# Reading a Nanobody Interface on the Molybdopterin Synthase Sulfur Carrier Subunit

The target is the molybdopterin synthase sulfur carrier subunit from Actinomycetes, and the binder is a nanobody. Residues are numbered straight along each chain as shown, not by an antibody scheme.

Target sequence: MQLTVRYFAGARAAAGRTEETAPAGRSLDELTTELAERHGERLAAVLRVASFLVDGVACHDRQVPLPAGATIDVLPPFAGG

Starting nanobody, the first reference: QVQLQESGGGLVQAGGSLRLSCTASGRTSSIFEMGWFRQAPGKEREFVATVGWDDGSADYADSVKGRFTISRDNAKNTVYLQMNSLKPEDTAVYYCAAFEWNEDPGPTVTVYWGQGTQVTVSS

The predicted pose of the binder on its target:
């Protein structure tokens, strides 16, 4: 089952799209590496500071495997921009 | 730089409405998006809504879709959050945010925050 990635604010601008799919079986760290490779250095810069929701819940541990079929929101950093 | 000033918070009964405003001043030409975030006591700040500066496109957190509407007035450098059908769980400090894109020396996003405005929804 694929992941759905939704881009907000600067992430949307850098990715050039509002959403896309990605293969399942990823952690946030793996996903962000693949997305940066897919879209280039602007998105890479945004992803380094981004905050993430996994199915609407803040996720701080970038090493934990993401649930199958999860929706990942790529948001601006929540605090201290 | 950019300064943000929120207004419109207050105390309201469940089912009521409030309208928040946020005005940006200073060097605003590189702002590409503005939005609202909120933080309830003991919780992390969470996304509420954003609106694109050029195209007016809006994004909403699932918890507020259908109840909240974000809009903007480019002439006044102001964004609004119309909050309808308020629930006690909407109680939080609401923060305006502006997102600035910079290309030099390399691509970065700078986030500016307002001071916050308290919204309290009583049951």
């Amino acid at each position: 089952m694929q992941l759905t990635v939704r881009y907000f604010a600067g992430a949307r601008a850098a990715a050039g799209r509002t959403e896309e799919t990605a293969p399942a079986g990823r952690s946030l760290d793996e996903l962000t590496t693949e997305l940066a490779e897919r879209h280039g250095e602007r998105l890479a810069a945004v992803l380094r500071v981004a905050s993430f929701l996994v199915d609407g819940v803040a996720c701080h541990d970038r090493q934990v495997p993401l649930p199958a079929g999860a929706t990942i929101d790529v948001l601006p950093p929540f605090a201290g921009g | 730089q950019v300064q943000l000033q929120e207004s419109g918070g207050g105390l309201v009964q469940a089912g009521g409405s409030l309208r928040l405003s946020c005005t940006a001043s200073g060097r605003t030409s590189s702002i590409f998006e503005m939005g609202w975030f909120r933080q309830a006591p003991g919780k992390e700040r969470e996304f509420v809504a954003t609106v694109g500066w050029d195209d007016g496109s809006a994004d909403y957190a699932d918890s507020v879709k259908g109840r909240f509407t974000i809009s903007r007035d480019n002439a006044k450098n102001t964004v609004y959050l119309q909050m309808n059908s308020l629930k006690p769980e909407d109680t939080a400090v609401y923060y305006c945010a502006a997102f600035e894109w910079n290309e030099d020396p390399g691509p970065t996003v700078t986030v500016y925050w307002g001071q916050g405005t308290q919204v309290t929804v009583s049951s």

Every structure and every binding outcome below is predicted by a computer model; none of it has been measured in an assay.

## 1. Glu33 to Arg

Q: What happens to binding of the target when the binder carries Glu33 to Arg?

A: Binding probably deteriorates, and by a large margin. Glu33 sits in CDR1, where in the reference it lies against Ala9 of the target. With Arg33 the model finds no placement it can trust, so no replacement contact can be described. A likely reason is charge: the substitution turns an acid into a base on a side of the target that already carries the basic Arg12. The starting design remains the reference.

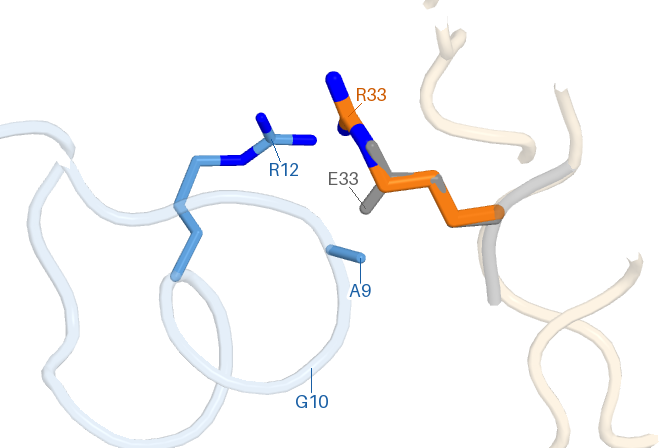
Close-up of Glu33 to Arg, with the variant laid onto the earlier design's pose: old side chain gray, new one orange, and target residues Ala9, Gly10 and Arg12 blue. Only one of the repeated predictions is pictured each time, with dashes for its possible hydrogen bonds; the text follows the consensus of the predictions, so the two can differ.

## 2. Asp59 to Trp

Q: Tell me what Asp59 to Trp does to affinity for the target.

A: It lowers it, according to the prediction. Asp59, in CDR2, rests against the target's Phe8 and forms a salt bridge with the target's Arg12. Trp59 has no reliably modelled position, so neither contact can be counted on. Trp is much larger than Asp and carries no charge; its bulk probably suits this spot poorly. The substitution is dropped, and the reference is still the starting design.

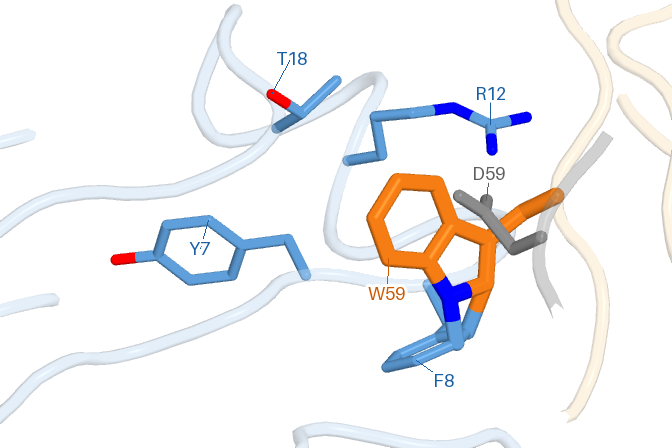
Close-up of Asp59 to Trp, with target residues Tyr7, Phe8, Arg12 and Thr18.

## 3. Ser57 to Asn

Q: Is Ser57 to Asn expected to be affinity-enhancing or affinity-reducing?

A: It is expected to be neither. Ser57 is another CDR2 residue, and in the reference it only grazes the target's Arg12. Asn57 does the same. Both side chains are small, polar and uncharged, so the exchange probably offers Arg12 little that is new. With no predicted gain, Ser57 stays and the reference does not change.

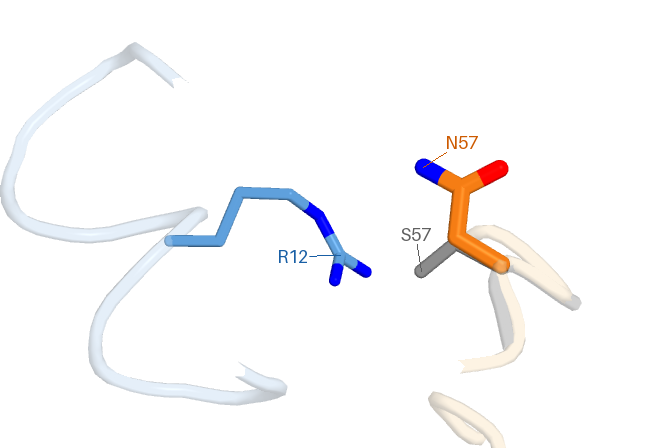
Close-up of Ser57 to Asn, with the old binder laid onto the new pose and target residue Arg12.

## 4. Phe32 to Ile, Pro107 to Arg and Val111 to Ile

Q: If we make Phe32 to Ile, Pro107 to Arg and Val111 to Ile together, do we lose affinity?

A: Yes, affinity is predicted to fall, and heavily. In the reference all three residues make only light contact with the target: Phe32 of CDR1 with Gly10, Pro107 of CDR3 with Ala45, and Val111 of CDR3 with Pro77. None of the new side chains is placed with confidence. Arg107 may be the most disruptive, since it brings positive charge towards a target helix that carries Arg42 and Arg48, but the three substitutions come together and the loss can't be assigned to any one. None is kept.

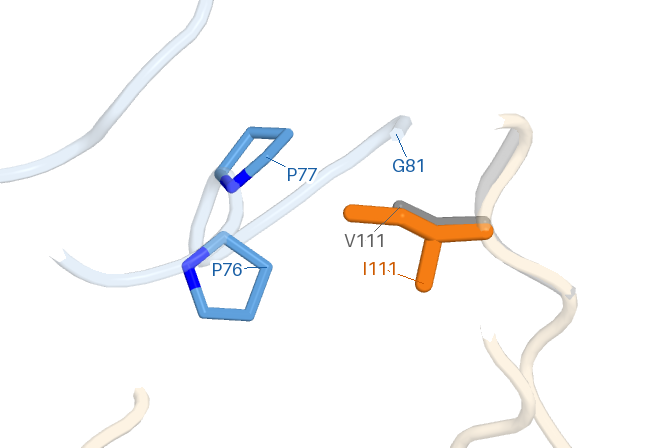
Close-up of Val111 to Ile, with the variant laid onto the earlier design's pose and target residues Pro76, Pro77 and Gly81.

## 5. Phe99 to Trp

Q: Is it correct to say that the Phe99 to Trp variant outperforms the reference in binding the target?

A: Incorrect; its predicted performance is on par. Phe99, in CDR3, lies against the target's Pro76, and Trp99 does too. Elsewhere, the binder's framework residue Phe37 picks up a contact with the target's Phe78, without a predicted benefit overall. One flat aromatic ring replaces another here, which probably explains why so little changes. The reference keeps Phe99.

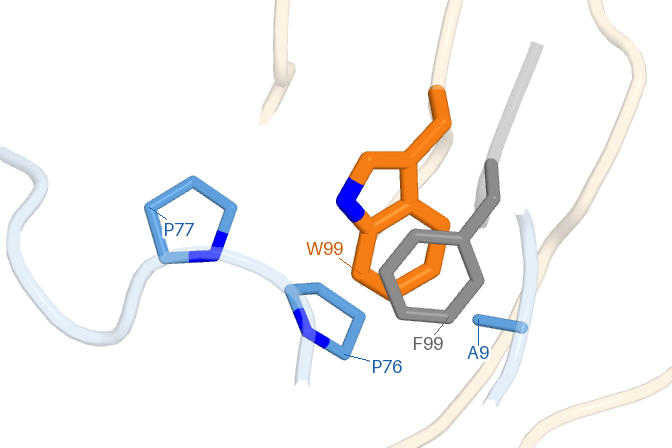
Close-up of Phe99 to Trp, with target residues Ala9, Pro76 and Pro77.

## 6. Gly52 to Tyr

Q: Does Gly52 to Tyr leave binding unchanged?

A: Yes, it is predicted to be unchanged. Gly52 is in CDR2 and has no steady contact with the target. Tyr52 does gain one, resting against the target's Ala13. Ala offers only a small nonpolar surface, so the new contact may simply be worth little; the contacts alone don't settle the matter. The reference is still the starting design, with Gly52.

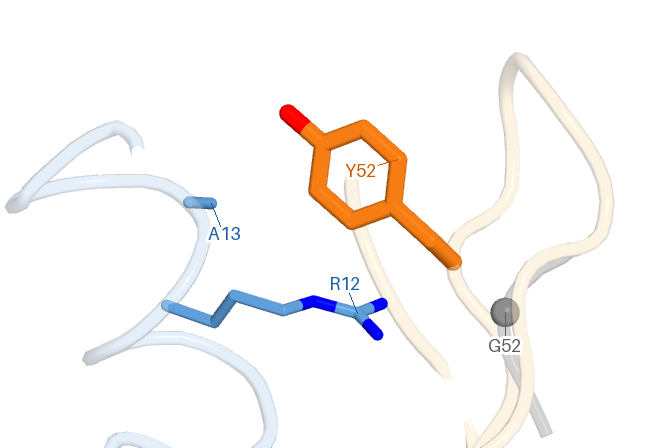
Close-up of Gly52 to Tyr, with target residues Arg12 and Ala13.

## 7. Asp59 to Ala

Q: What happens to binding of the target when the binder carries Asp59 to Ala?

A: Binding probably stays level. This is the CDR2 residue that touches the target's Phe8 and pairs with its Arg12. Ala59 has no charge, so the salt bridge goes, and only light contact with Phe8 and Arg12 remains. That loss might be expected to cost affinity, yet none is predicted, and the contacts don't explain why. Together with the Trp59 result, it suggests that a small side chain is tolerated here more readily than a bulky one. Asp59 stays in the reference.

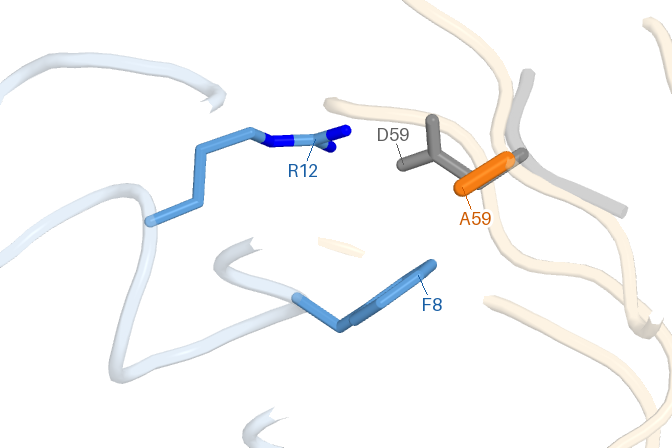
Close-up of Asp59 to Ala, with target residues Phe8 and Arg12.

## 8. Glu33 to Gln, Asp59 to Phe and Pro107 to Gln

Q: Tell me what Glu33 to Gln, Asp59 to Phe and Pro107 to Gln, made together, do to affinity for the target.

A: They lower it greatly, by prediction. In the reference, Glu33 lies against the target's Ala9, Asp59 engages Phe8 and Arg12, and Pro107 brushes Ala45. The model gives no dependable position for any of the three replacements. Two acids disappear at once, and Phe59 puts a large ring where Trp59 also fares badly, so several causes are plausible. The variant can't separate them, and all three substitutions are set aside.

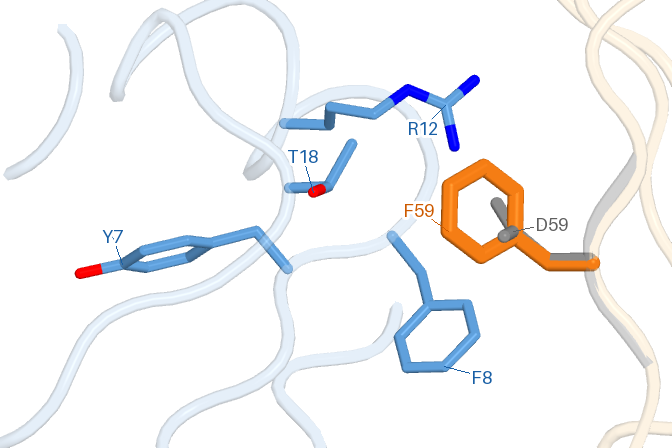
Close-up of Asp59 to Phe, with the variant laid onto the earlier design's pose and target residues Tyr7, Phe8, Arg12 and Thr18.

## 9. Ser57 to Tyr

Q: Is Ser57 to Tyr expected to be affinity-enhancing or affinity-reducing?

A: It is expected to be enhancing. Ser57 only skims the target's Arg12, whereas Tyr57 lies firmly against it. Asp59, next door in CDR2, now also rests against Arg12. The likely reason is size and aromaticity: Tyr offers a broad ring to the long Arg side chain, which neither Ser nor Asn can do. Tyr57 is carried forward, and the starting design plus this substitution becomes the new reference.

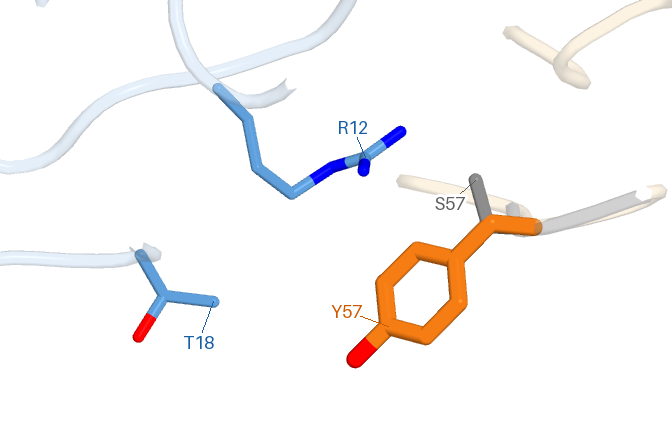
Close-up of Ser57 to Tyr, with the old binder laid onto the new pose and target residues Arg12 and Thr18.

## 10. Glu103 to Trp

Q: If we make Glu103 to Trp, do we lose affinity?

A: Yes, affinity is predicted to fall by a large amount. Glu103 belongs to CDR3 and forms a salt bridge with the target's Arg42. Trp103 can't form one, and the model doesn't place it reliably. Lost charge pairing, added bulk or both may be responsible; this single substitution doesn't tell them apart. The reference keeps Glu103 along with Tyr57.

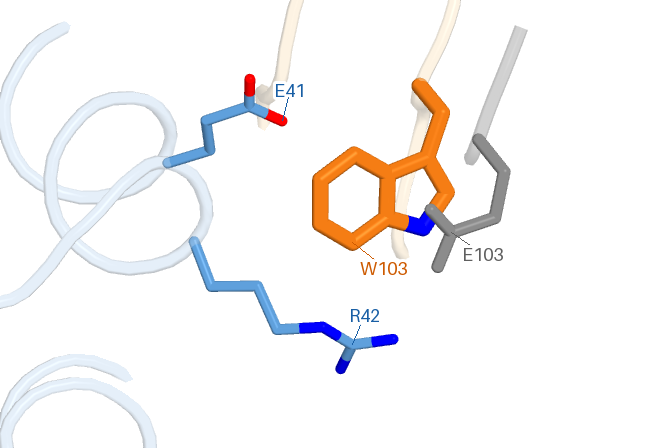
Close-up of Glu103 to Trp, with the variant laid onto the earlier design's pose and target residues Glu41 and Arg42.

## 11. Trp101 to Glu

Q: Is it correct to say that the Trp101 to Glu variant outperforms the reference in binding the target?

A: Incorrect; it is predicted to underperform by a wide margin. Trp101, in CDR3, covers the target's Arg42 and Ala45. No trustworthy position emerges for Glu101. An acid might seem a fair partner for Arg42, but Glu lacks the large aromatic surface of Trp, and that is probably what this position misses. Trp101 stays, and the reference is unchanged.

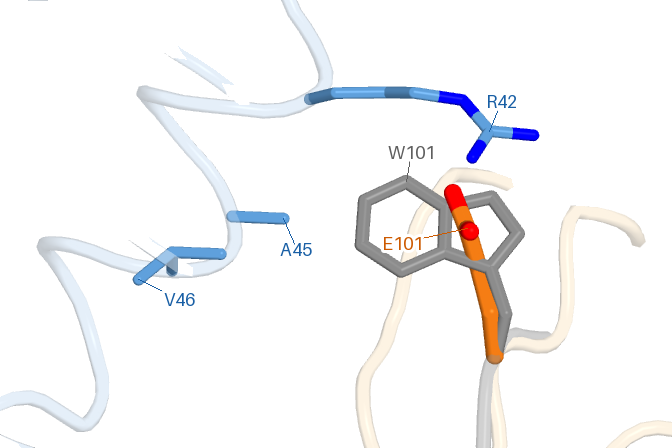
Close-up of Trp101 to Glu, with the variant laid onto the earlier design's pose and target residues Arg42, Ala45 and Val46.

## 12. Glu33 to Asp, Trp101 to Phe and Pro105 to Glu

Q: Do Glu33 to Asp, Trp101 to Phe and Pro105 to Glu, taken together, leave binding unchanged?

A: Yes, binding is predicted to be about the same. Asp33 keeps both contacts of Glu33: it lies against the target's Ala9, and its side chain hydrogen-bonds to the backbone of Gly10. Phe101 still covers Arg42 but gives up Ala45. Residue 105, in CDR3, has no steady contact before or after. Elsewhere, Phe32 gains Gly10, while Asp59 loses its packing against Arg12 and Glu103 loses its salt bridge with Arg42. The new side chains at 33 and 101 keep the acidic and aromatic character of the old, which may be why the set is tolerated. The reference carries none of them.

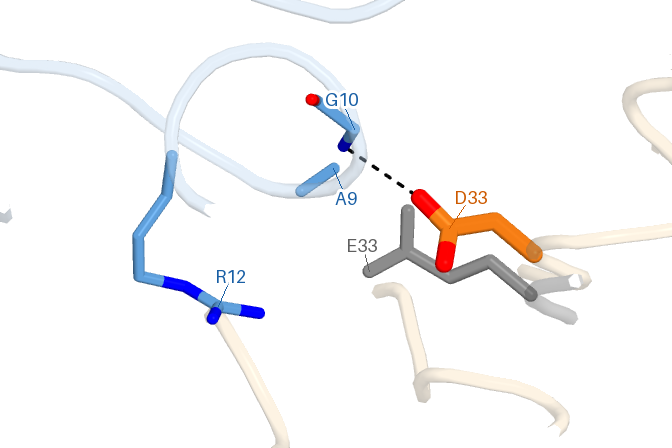
Close-up of Glu33 to Asp, with target residues Ala9, Gly10 and Arg12.

## 13. Phe99 to Pro

Q: What happens to binding of the target when the binder carries Phe99 to Pro?

A: Binding probably deteriorates. In the current reference, Phe99 lies against both Pro76 and Pro77 of the target. Pro99 has no confidently modelled contacts. Pro is smaller and has no aromatic ring, so it probably can't cover the two target prolines as Phe does; Trp, which keeps a ring, holds level at this position. Phe99 remains in the reference.

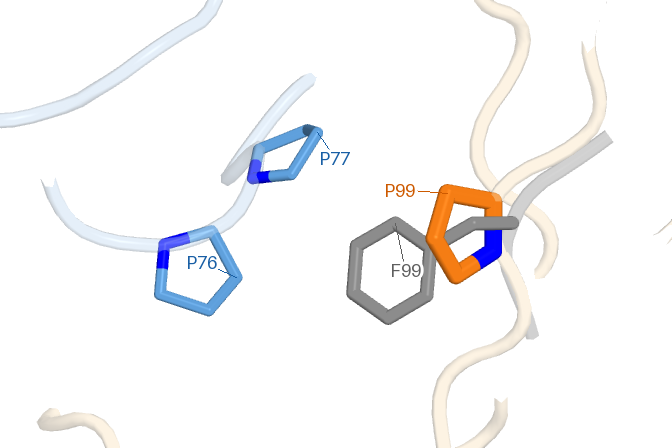
Close-up of Phe99 to Pro, with target residues Pro76 and Pro77.

## 14. Phe32 to Val, Glu33 to Met and Val109 to Pro

Q: Tell me what Phe32 to Val, Glu33 to Met and Val109 to Pro, made together, do to affinity for the target.

A: They lower it, and the predicted drop is large. In the reference, Phe32 lightly meets the target's Gly10, Glu33 touches Ala9 and hydrogen-bonds to the Gly10 backbone, and Val109 of CDR3 nestles against Val46 and Val49. None of the replacements is placed reliably. Met33 has no charge and can't replace the acid's hydrogen bond, which may contribute, but the shares of the three substitutions can't be separated. All are left out.

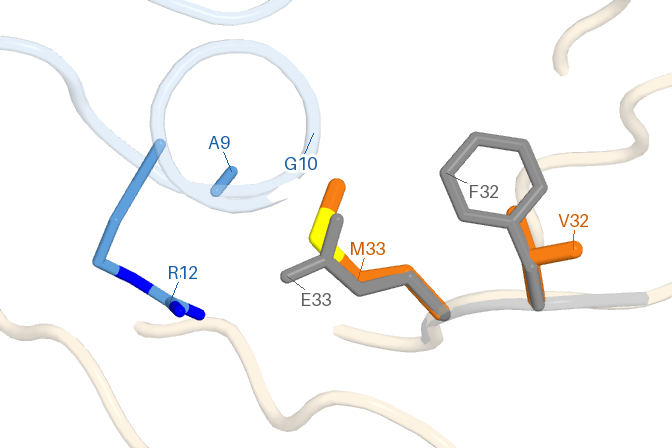
Close-up of Glu33 to Met and Phe32 to Val, with the variant laid onto the earlier design's pose and target residues Ala9, Gly10 and Arg12.

## 15. Glu33 to Arg, with Tyr57 present

Q: Is Glu33 to Arg, now made in the reference that carries Tyr57, expected to be affinity-enhancing or affinity-reducing?

A: It is expected to be strongly reducing. The same substitution also fails in the starting design, so Tyr57 doesn't rescue it. Here Glu33 touches the target's Ala9 and its side chain hydrogen-bonds to the backbone of Gly10; Arg33 has no dependable contacts. Reversing the charge near the target's Arg12 remains the likeliest reason. Glu33 stays, and so does the reference.

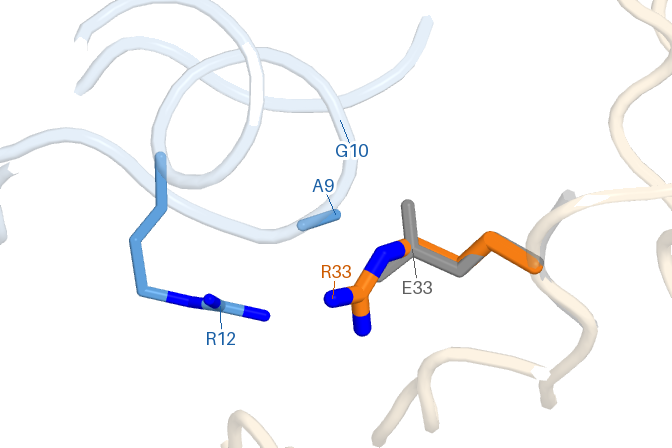
Close-up of Glu33 to Arg, with the variant laid onto the earlier design's pose and target residues Ala9, Gly10 and Arg12.

## 16. Pro107 to Leu

Q: If we make Pro107 to Leu, do we lose affinity?

A: No, we are predicted to gain it. Pro107, in CDR3, rests against the target's Glu41, and its backbone hydrogen-bonds to Arg48. Leu107 keeps both contacts and adds Arg42 and Ala45. In exchange, Asp59 loses its packing against Arg12, and Glu103 loses its salt bridge with Arg42. The longer, flexible nonpolar side chain probably covers more of the target helix, enough to outweigh those losses. Leu107 is carried forward, so the new reference holds Tyr57 and Leu107.

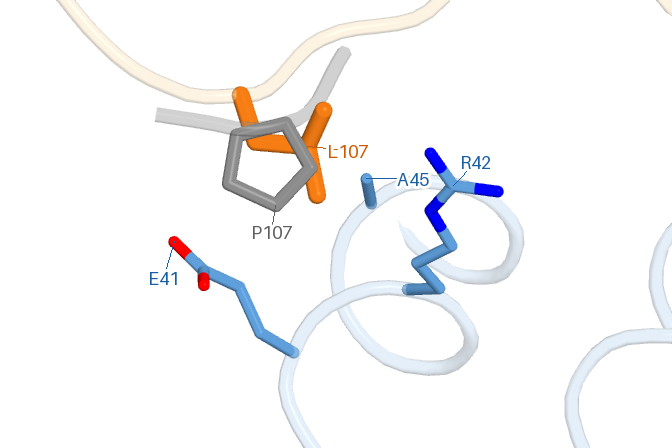
Close-up of Pro107 to Leu, with target residues Glu41, Arg42 and Ala45.

## 17. Thr108 to Phe

Q: Is it correct to say that the Thr108 to Phe variant outperforms the reference in binding the target?

A: Incorrect; it is predicted to underperform badly. Thr108 follows Leu107 in CDR3 and makes only slight contact with the target's Ala45. Phe108 has no position the model trusts. The ring is far larger than the Thr side chain, and there is probably little room for it between neighbours that already meet the target. Thr108 is retained, and the reference stands.

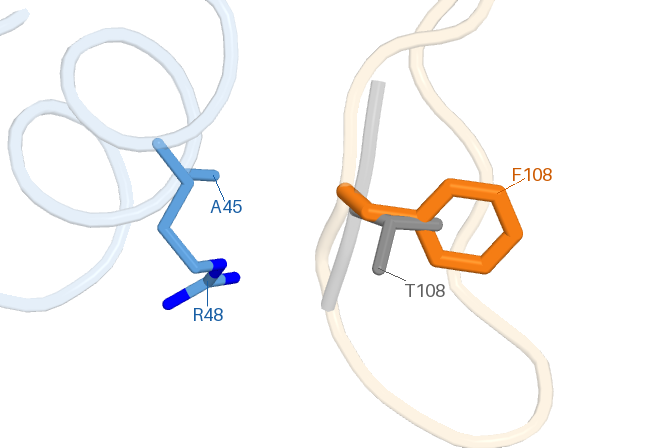
Close-up of Thr108 to Phe, with target residues Ala45 and Arg48.

## 18. Gly52 to Asp, Asn102 to Gln and Val111 to Asp

Q: Do Gly52 to Asp, Asn102 to Gln and Val111 to Asp, taken together, leave binding unchanged?

A: No, binding is predicted to go up. Asp52, in CDR2, makes light contact with the target's Arg12 and Ala13, where Gly52 has none. Residue 102, in CDR3, has no steady contact either way. Asp111, also in CDR3, touches Pro77 as Val111 does and adds Gly81. Val109 loses its contact with Ala45. An acid near the basic Arg12 may help, but the gain belongs to the set, not to any one member. All three are carried forward.

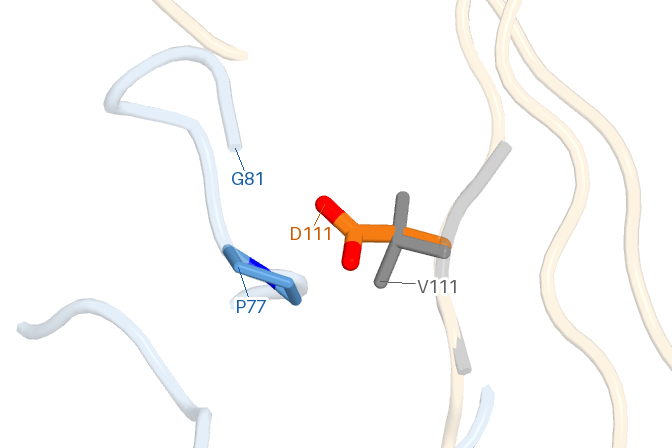
Close-up of Val111 to Asp, with target residues Pro77 and Gly81.

## The best design

The last reference is the overall best. It carries Asp52, Tyr57, Gln102, Leu107 and Asp111, and is predicted to bind far better than the starting design, though its modelled interface earns only moderate confidence.

Final nanobody: QVQLQESGGGLVQAGGSLRLSCTASGRTSSIFEMGWFRQAPGKEREFVATVDWDDGYADYADSVKGRFTISRDNAKNTVYLQMNSLKPEDTAVYYCAAFEWQEDPGLTVTDYWGQGTQVTVSS

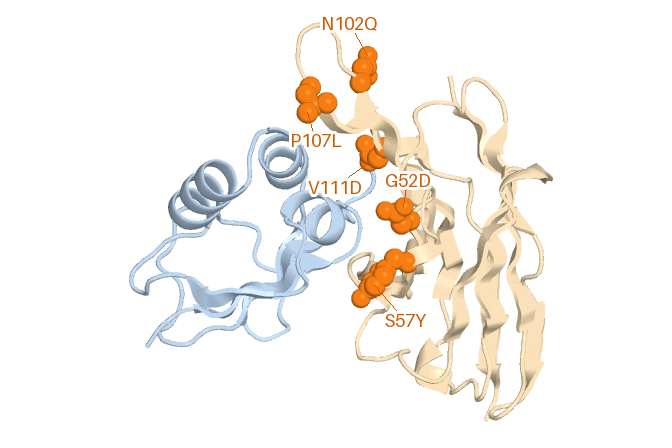
The whole final complex, with the target pale blue, the binder pale orange, and the side chains that differ from the start as orange spheres.

## What this target wants from a binder

The predictions favor a binder that meets three parts of the target.

Around the target's Phe8, Ala9, Gly10 and Arg12, they favor acid and one well-placed ring. Position 33 should stay acidic: Glu works, Asp is tolerated within a set, and Arg fails twice. Gln and Met also sit in failing sets, though their own share is unknown. Position 57 wants Tyr against Arg12; Ser and Asn do less. Position 59 suits Asp, accepts Ala and is best kept free of large rings. Position 52 is permissive: Tyr is neutral, and Asp belongs to a set that helps.

Along the target helix with Glu41, Arg42, Ala45, Val46, Arg48 and Val49, CDR3 should present mostly nonpolar surface. Position 101 needs an aromatic side chain, with Trp the safe choice, and position 107 favors Leu. Val109 lies against Val46 and Val49 and is worth keeping, though Pro there is tested only in a set. Avoid Trp at 103 and Phe at 108. The salt bridge from Glu103 to Arg42 seems dispensable, since a predicted gain comes even as it is lost.

At the target's Leu75, Pro76, Pro77 and Phe78, rings matter. Position 99 wants Phe or Trp, not Pro. The framework residues Phe37, Arg45, Phe47 and Trp113 also meet this stretch in the final model; they are never varied here, so keeping them is a cautious choice, not a tested one.